The binder lay across a surface of a Deinococcus PadR family transcriptional regulator made up of a long, proline-containing loop, the aromatic-rich strands beside it and the neighbouring helices. The starting design was a three-helix minibinder of 77 residues. All structures and binding effects described here came from computation rather than measurement.

Target sequence: MGTERATLNDMKLVRHLYDDLEAEHYGLALGRKSGLSTAALYTSLARLERMGWVVARWEDIDPVSAGRPARKYFRLTETGITGYQTNLQALTSPALRGKLI

Starting binder: DVVEIVKEDLNAIGQAVYAILETNGDSDSAIRRAKELLESSMRRVLKKAKDNPEAVKKAKKYFKYMKEELEELEEDQ

Co-folded model of the target and the binder:
């Protein structure tokens, strides 16, 4: 675990992945759902990959038959699921992080 | 088969377009560069396939899809 922390843009993006963990998510579609520009999208995806939260996979299709390129899909790793949950807790209970319960 | 003739080219072009989009920090510049690559690649592939109507049809469909996707991204920026 490096010193990088999930940003607001990262959490917007990850929420969509978290809401459907079994799906593989087309990268440009994630940008649209999250309201991120292409640059912001790929900046977030790069950080999330460095943090080990997401992995990418190319679609296995014949681009000639499909009439389009293979798409790049993303999904959360186990680290990403745990990281999202931890960051969500920190956002909902920041006062409790500094106190014994 | 004629479909196989253009398949390797289209695979490489698709990967190159997405690499441009992923590695540039400026969305407008990345989209412009991707469009330029797509146009030059289209001319090259269509010239290569010119005597084969099926290959031309398939290549045009692929390039139309890519052009439309880049135009949508440009409008969204």
């Amino acid at each position: 675990m490096g010193t990088e922390r999930a940003t607001l843009n990262d959490m917007k993006l990850v929420r969509h992945l978290y809401d459907d963990l079994e799906a593989e998510h087309y990268g440009l579609a994630l940008g649209r759902k999250s309201g991120l520009s292409t640059a912001a999208l790929y900046t977030s995806l790069a950080r999330l990959e460095r943090m080990g939260w997401v992995v990418a996979r190319w679609e296995d299709i014949d681009p000639v038959s499909a009439g389009r390129p293979a798409r790049k899909y993303f999904r959360l790793t186990e680290t990403g699921i745990t990281g999202y949950q931890t960051n969500l807790q920190a956002l909902t209970s920041p006062a409790l992080r500094g106190k014994l319960i | 088969d004629v479909v196989e003739i253009v398949k390797e080219d289209l695979n490489a072009i698709g990967q190159a377009v997405y690499a441009i989009l992923e590695t540039n920090g400026d969305s407008d510049s990345a989209i412009r560069r991707a469009k330029e690559l797509l146009e030059s690649s289209m001319r090259r592939v269509l010239k290569k396939a010119k005597d084969n109507p099926e290959a031309v049809k398939k290549a045009k469909k692929y390039f139309k899809y890519m052009k439309e996707e880049l135009e949508e991204l440009e409008e969204d920026q």

Each step modified the baseline, the best design up to that point. Residues belong to the binder unless marked as the target's.

The first step combined K58G, L73I and Q77N. K58 had rested against target V64 and L73 against target L28, while Q77 touched target S37 and hydrogen-bonded to T38. With these introduced, predicted affinity rose, and the variant became the baseline. I73 kept its partner, G58 grazed the long loop and N77 had no consistent contact. L10 reached target V64, and Y62 gained a backbone hydrogen bond to target G67. Removing the lysine may have let the loop settle closer, though no replacement was isolated.

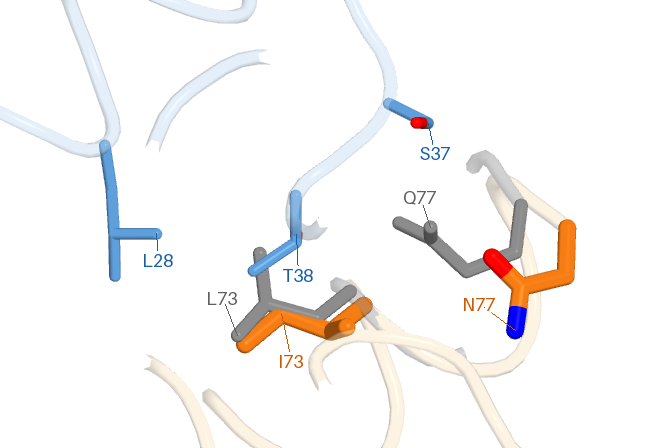
Q77N and L73I near target L28, S37 and T38, with old side chains gray, new ones orange and target residues blue. In every panel, a dashed line is a polar contact in that particular model; the text follows the consensus of the predictions, so the two can differ.

Next came G14A and M66A. G14 had made no regular contact, and M66 had leaned on target P69. Modelled affinity turned out higher, and both were kept. A14 brushed target W58, P69 and A70, and A66 still met P69. Y18 left target P69 and gained Y42 and K72, L21 reached target Y42, and L10 lost target V64. The pair may have reseated the first helix, where alanine would also favor helical structure over glycine.

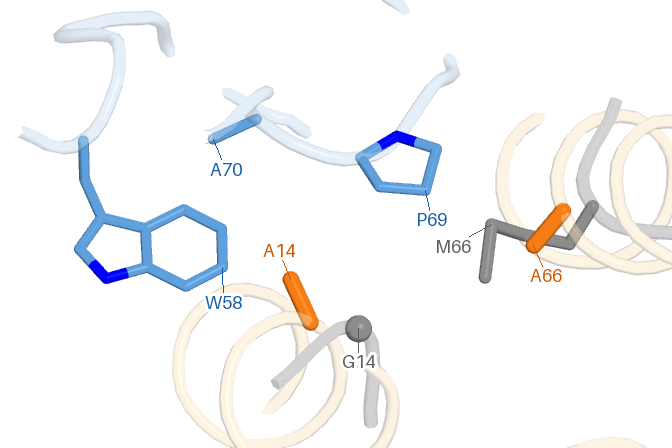
M66A and G14A with target W58, P69 and A70.

V6Y and A66I replaced residues lying against target V64 and P69, respectively. Predicted binding was much lower, so the baseline stood. The complex could not be modelled reliably. An added ring or a β-branched side chain might have crowded the loop, although position 66 had earlier accommodated the more flexible methionine.

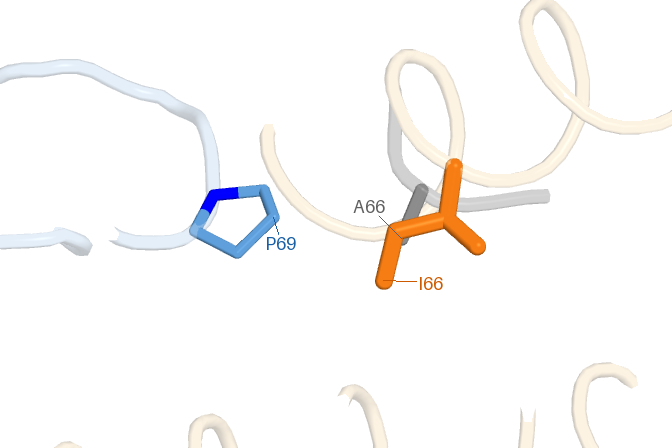
A66I with target P69.

G25P and K61I altered a loop glycine that skimmed target A39 and a lysine resting on target G67. All told, this variant was predicted to bind far more weakly and was dropped. Both new residues met the same partners, and K7 reached target D62, but Y62 lost its backbone hydrogen bond to target G67. A stiffened turn or a branched residue beside the target loop may have disturbed the fit.

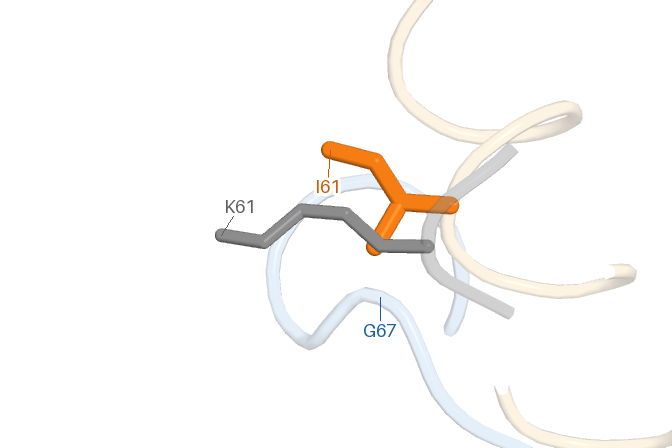
K61I with target G67.

L21G and Y65W followed. L21 had touched target Y42, while Y65 lay along target R68 and P69 and hydrogen-bonded to R71. In this variant the computed association was far weaker than in the baseline, which stayed. No dependable binding mode emerged. Glycine removes a hydrophobic side chain and loosens a helix, and tryptophan lacks tyrosine's hydroxyl, so either could have been responsible.

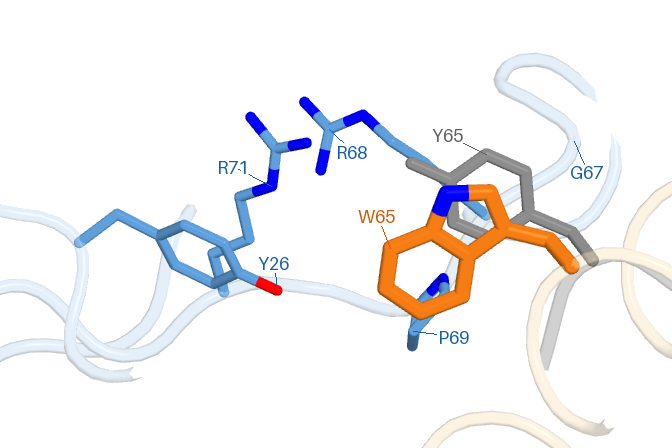
Y65W with target Y26, G67, R68, P69 and R71.

The next step evaluated N11Y, A14V and Y65E. N11 had met target P63, A14 had grazed target W58, P69 and A70, and Y65 had lain against the target loop. This binder was expected to bind much more weakly than the baseline and was discarded. Its placement was uncertain. Glutamate might complement the target's arginines, but it offers no ring to cover a proline, and the added bulk at 11 and 14 confounded the reading.

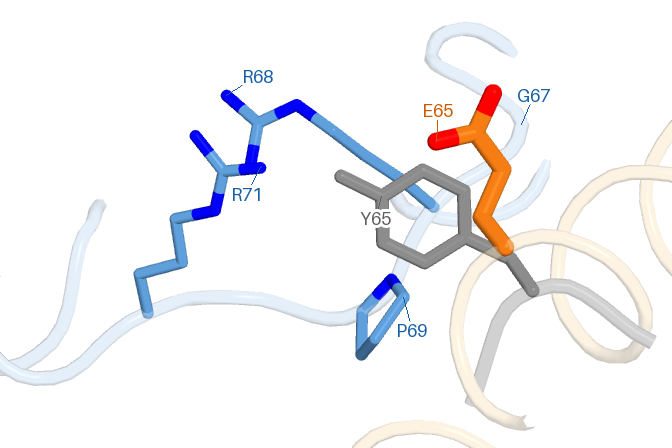
Y65E with target G67, R68, P69 and R71.

V3K and E54H changed two residues that only brushed target V64. With them introduced, predicted affinity held about steady, and the baseline was retained. Both still skimmed V64, and H54 also grazed target S65. These positions probably sat too far out on the rim for charge to matter much.

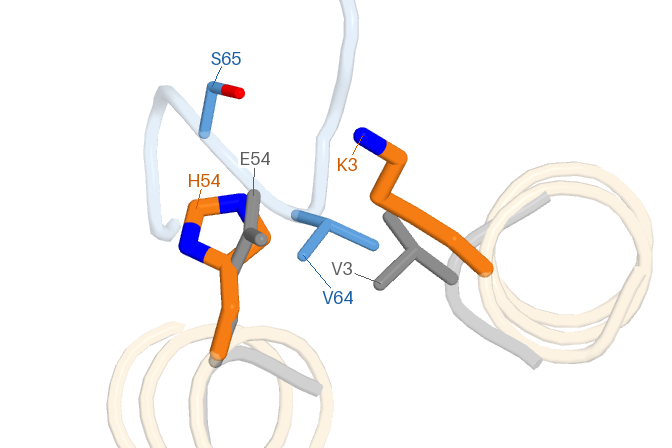
V3K and E54H with target V64 and S65.

K7E and N11S replaced two side chains resting on target P63. Computed affinity turned out far lower, and neither was kept. The model gave no trustworthy arrangement. Glutamate near target D62 could have been repelled, and serine may have been too short to cover the proline.

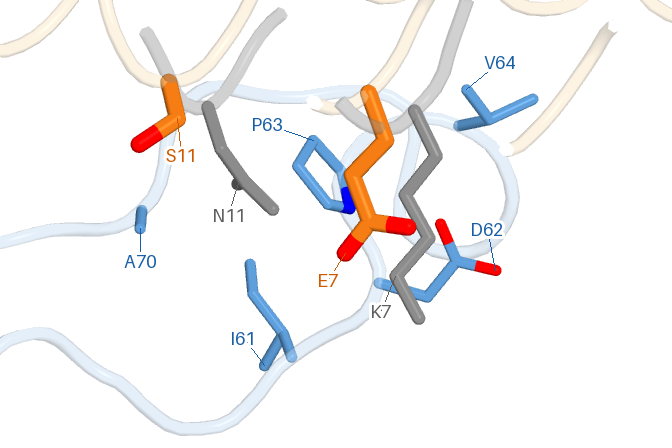
K7E and N11S with target I61, D62, P63, V64 and A70.

L21N came with Y62L. L21 had contacted target Y42, and Y62 had nestled among target P63, R68 and P69, its backbone bonded to G67. Predicted binding was sharply lower, leaving the baseline in place. No convincing complex formed in the model. Aromatic rings stack well on prolines, so leucine may have filled this site poorly, while asparagine made position 21 polar.

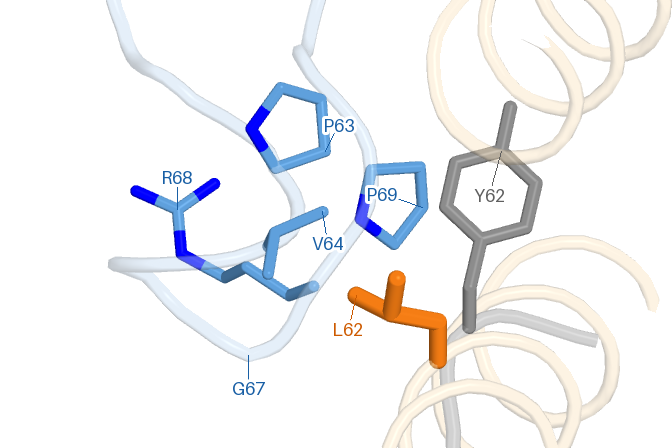
Y62L with target P63, V64, G67, R68 and P69.

L21D then altered the leucine against target Y42 on its own. All told, the variant was predicted to bind far more weakly and was set aside. Its position on the target was unresolved, but here a single replacement accounted for the loss. Together with the glycine and asparagine variants, it suggested that position 21 needed a hydrophobic side chain, whether for the interface or for the binder's own fold.

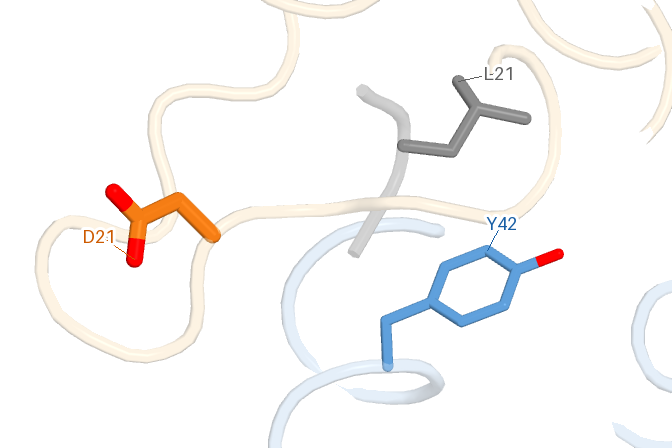
L21D laid onto the earlier design's pose, with target Y42.

N11Y returned alongside D76G. N11 had touched target P63, and D76 had formed a salt bridge with target R32. The modelled association was about as strong as in the baseline, which remained. Y11 covered target P63 and A70 and hydrogen-bonded to the backbone of target I61, and K7 reached target D62. However, G76 made no lasting contact, and E72 also lost its salt bridge to target R32. Gains and losses may have cancelled; in any case, tyrosine could fit at 11.

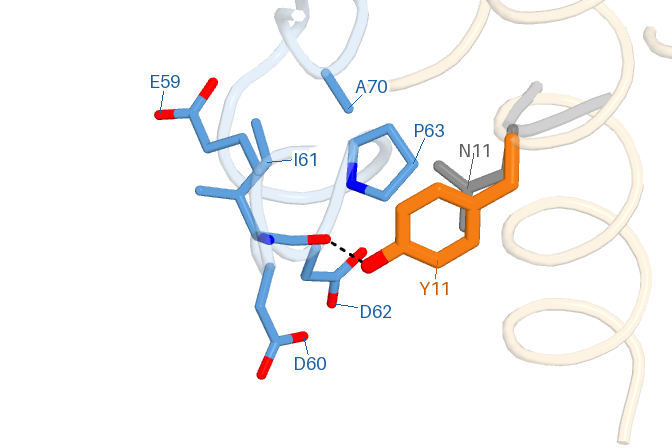
N11Y with target I61, D62, P63 and A70.

The following step evaluated V3T, Q15L and E54D. V3 and E54 had skimmed target V64, and Q15 had lain against target W58. This binder was expected to bind much more weakly, so it was not pursued. It could not be placed with confidence. The earlier tolerance at 3 and 54 cast suspicion on Q15L, but the contacts did not explain why leucine should fare badly beside a tryptophan.

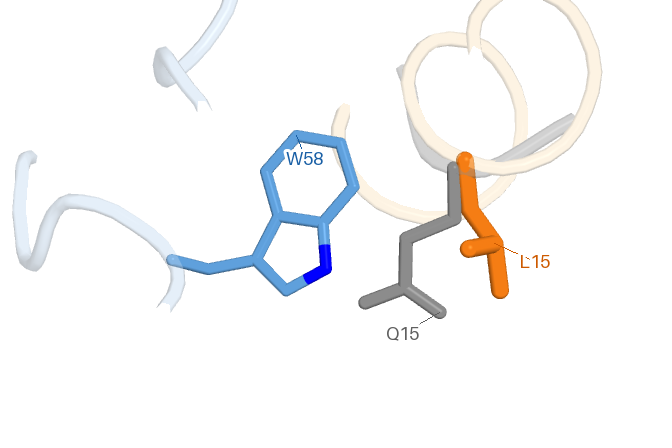
Q15L laid onto the earlier design's pose, with target W58.

E22S was paired with Y62W. E22 had touched target Y42 and sat near the like charge of target E49, while Y62 occupied the target loop. With both introduced, predicted affinity held roughly steady, and the baseline was unchanged. S22 only grazed target Y42. W62 kept the loop contacts, with a hydrogen bond to the backbone of target R68 in place of the one to G67. Meanwhile S27, A66 and E72 lost their interactions with target A39, P69 and R32, respectively. The larger ring seemed to fit, perhaps at a cost elsewhere.

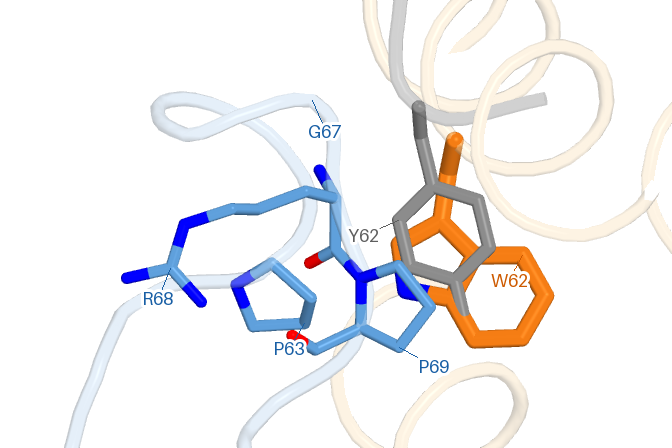
Y62W with target P63, G67, R68 and P69.

N11Y, Y18L and E72L came next. N11 had met target P63, Y18 had sat among target Y42, W58 and K72, and E72 had paired with target R32. Computed affinity turned out far lower, and the set was rejected. No reliable pose was found. Since Y11 had been tolerated, losing the ring at 18 or the charge at 72 was the likelier cause.

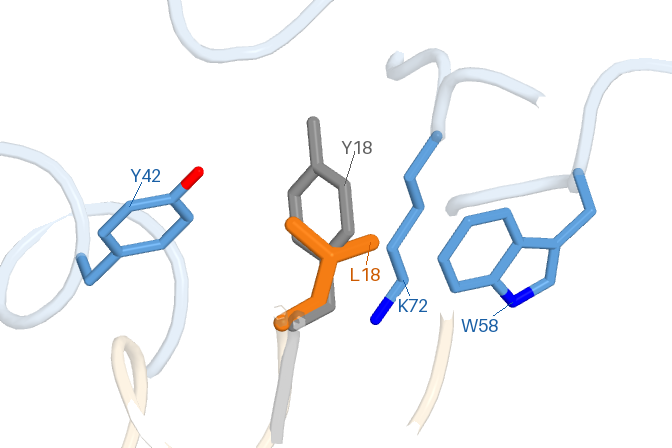
Y18L laid onto the earlier design's pose, with target Y42, W58 and K72.

A55V enlarged a residue that just reached target V64. Predicted binding was essentially steady, and the baseline stayed. The valine's contact remained slight, although K7 picked up target D62. The extra methyl groups probably buried little surface.

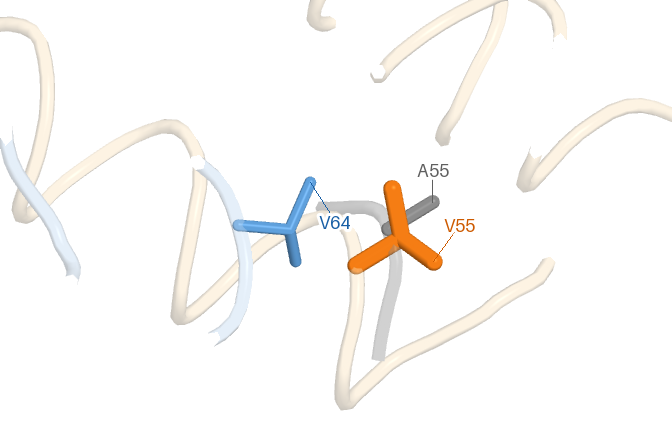
A55V with target V64.

L10F, Q15N and D76N replaced residues engaging target P63, W58 and R32, respectively. All told, this variant was predicted to bind much more weakly and was abandoned. Its binding mode was unclear. Phenylalanine may have crowded the loop, while the asparagines shortened the reach of position 15 and removed the charge at 76; these effects could not be separated.

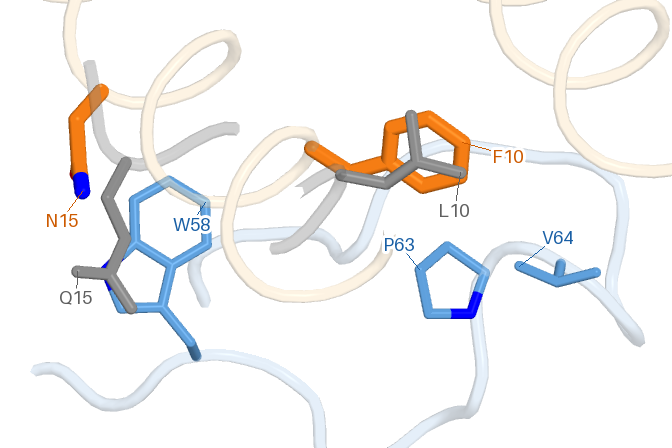
L10F and Q15N with target W58, P63 and V64.

V3E put an acid where valine had brushed target V64. The computed association was about as strong as in the baseline, which was kept. Glutamate made the same glancing contact, consistent with an exposed position that tolerated either charge.

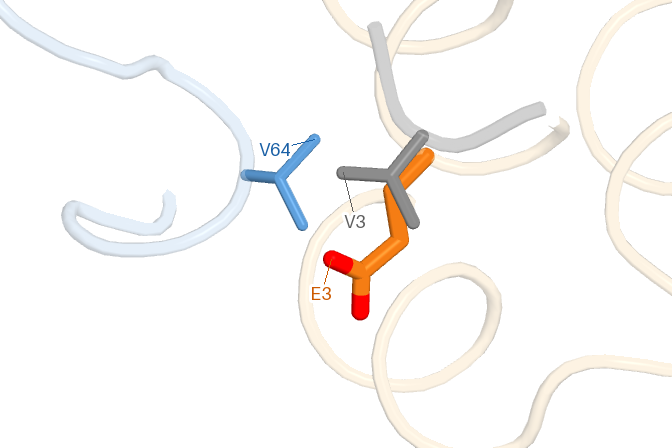
V3E with target V64.

D76L removed the aspartate that formed a salt bridge with target R32. This binder was predicted to bind more strongly and became the baseline. L76 lay against R32, while I73 lost touch with target L28. An exposed salt bridge often contributes little, and leucine probably gained more by covering the arginine's aliphatic stem. It also favors a helix more than the aspartate, glycine or asparagine seen here before.

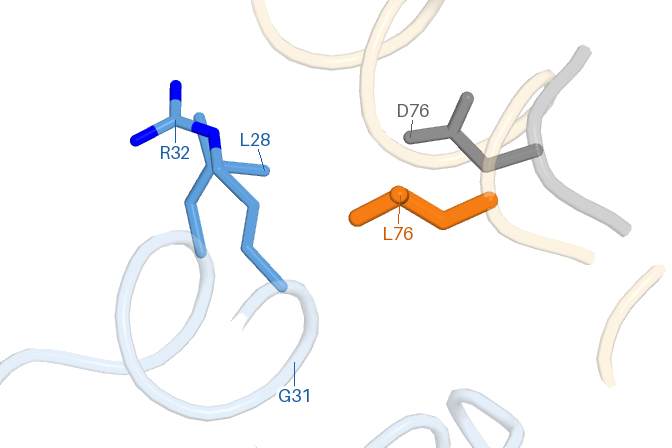
D76L with target L28, G31 and R32.

Q15R and E22S changed the glutamine against target W58 and the glutamate near target E49. With these introduced, predicted affinity rose, and both were carried forward. R15 rested on target W58, S22 met target Y42, and L21 reached target T38. Arginine can make a cation–π interaction with tryptophan, and serine would relieve the repulsion between acids. Neither could take the credit alone, and E22S had brought no net gain alongside Y62W.

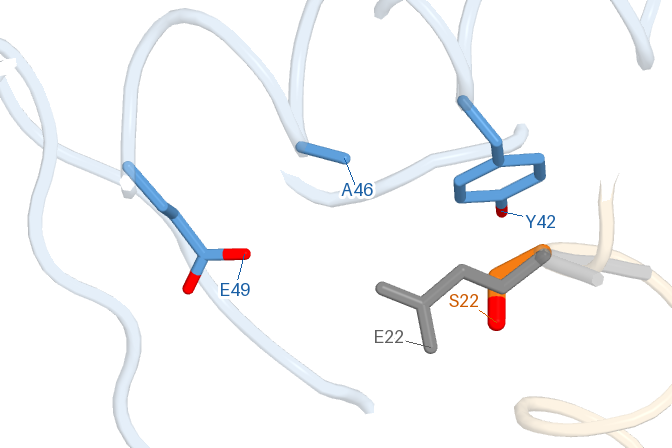
E22S with target Y42, A46 and E49.

That variant was the best overall, with a confidently modelled interface and much stronger predicted binding than the start. It carried G14A, Q15R, E22S, K58G, M66A, L73I, D76L and Q77N, and in its model N77 recovered the glutamine's original contacts with target S37 and T38.

Final binder: DVVEIVKEDLNAIARAVYAILSTNGDSDSAIRRAKELLESSMRRVLKKAKDNPEAVKGAKKYFKYAKEELEEIEELN

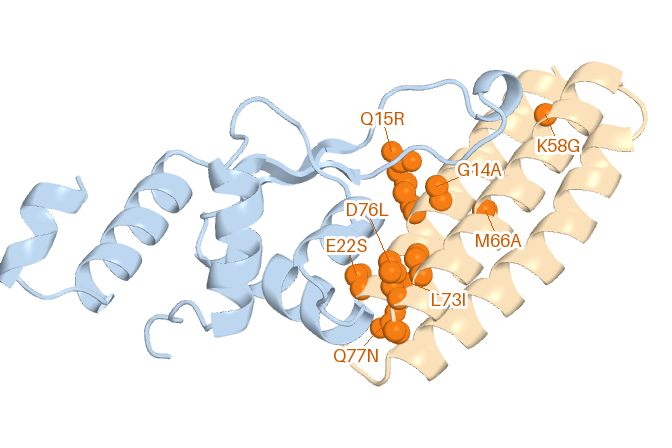
The final complex, with the target pale blue, the binder pale orange and side chains that differ from the start as orange spheres.

The predictions favored aromatic rings at 62 and 65 against the target's P63–R71 loop, with K7, L10 and N11 covering target P63 and small residues at 14, 58 and 66. They favored tyrosine at 18 among target Y42, W58, K72 and F74, a long polar side chain such as arginine at 15 against target W58, and a neutral residue at 22. Single replacements gave the firmest support to leucine at 21 and at 76, the latter meeting target R32 beside the salt bridge from E72. Rim positions 3, 54 and 55 mattered little. The clearest thing to avoid was an acid at 21. Evidence from combined replacements also argued against losing the rings at 18, 62 or 65, adding bulk at 6, 10 or 14, branching at 61 or 66, proline at 25 and an acid at 7.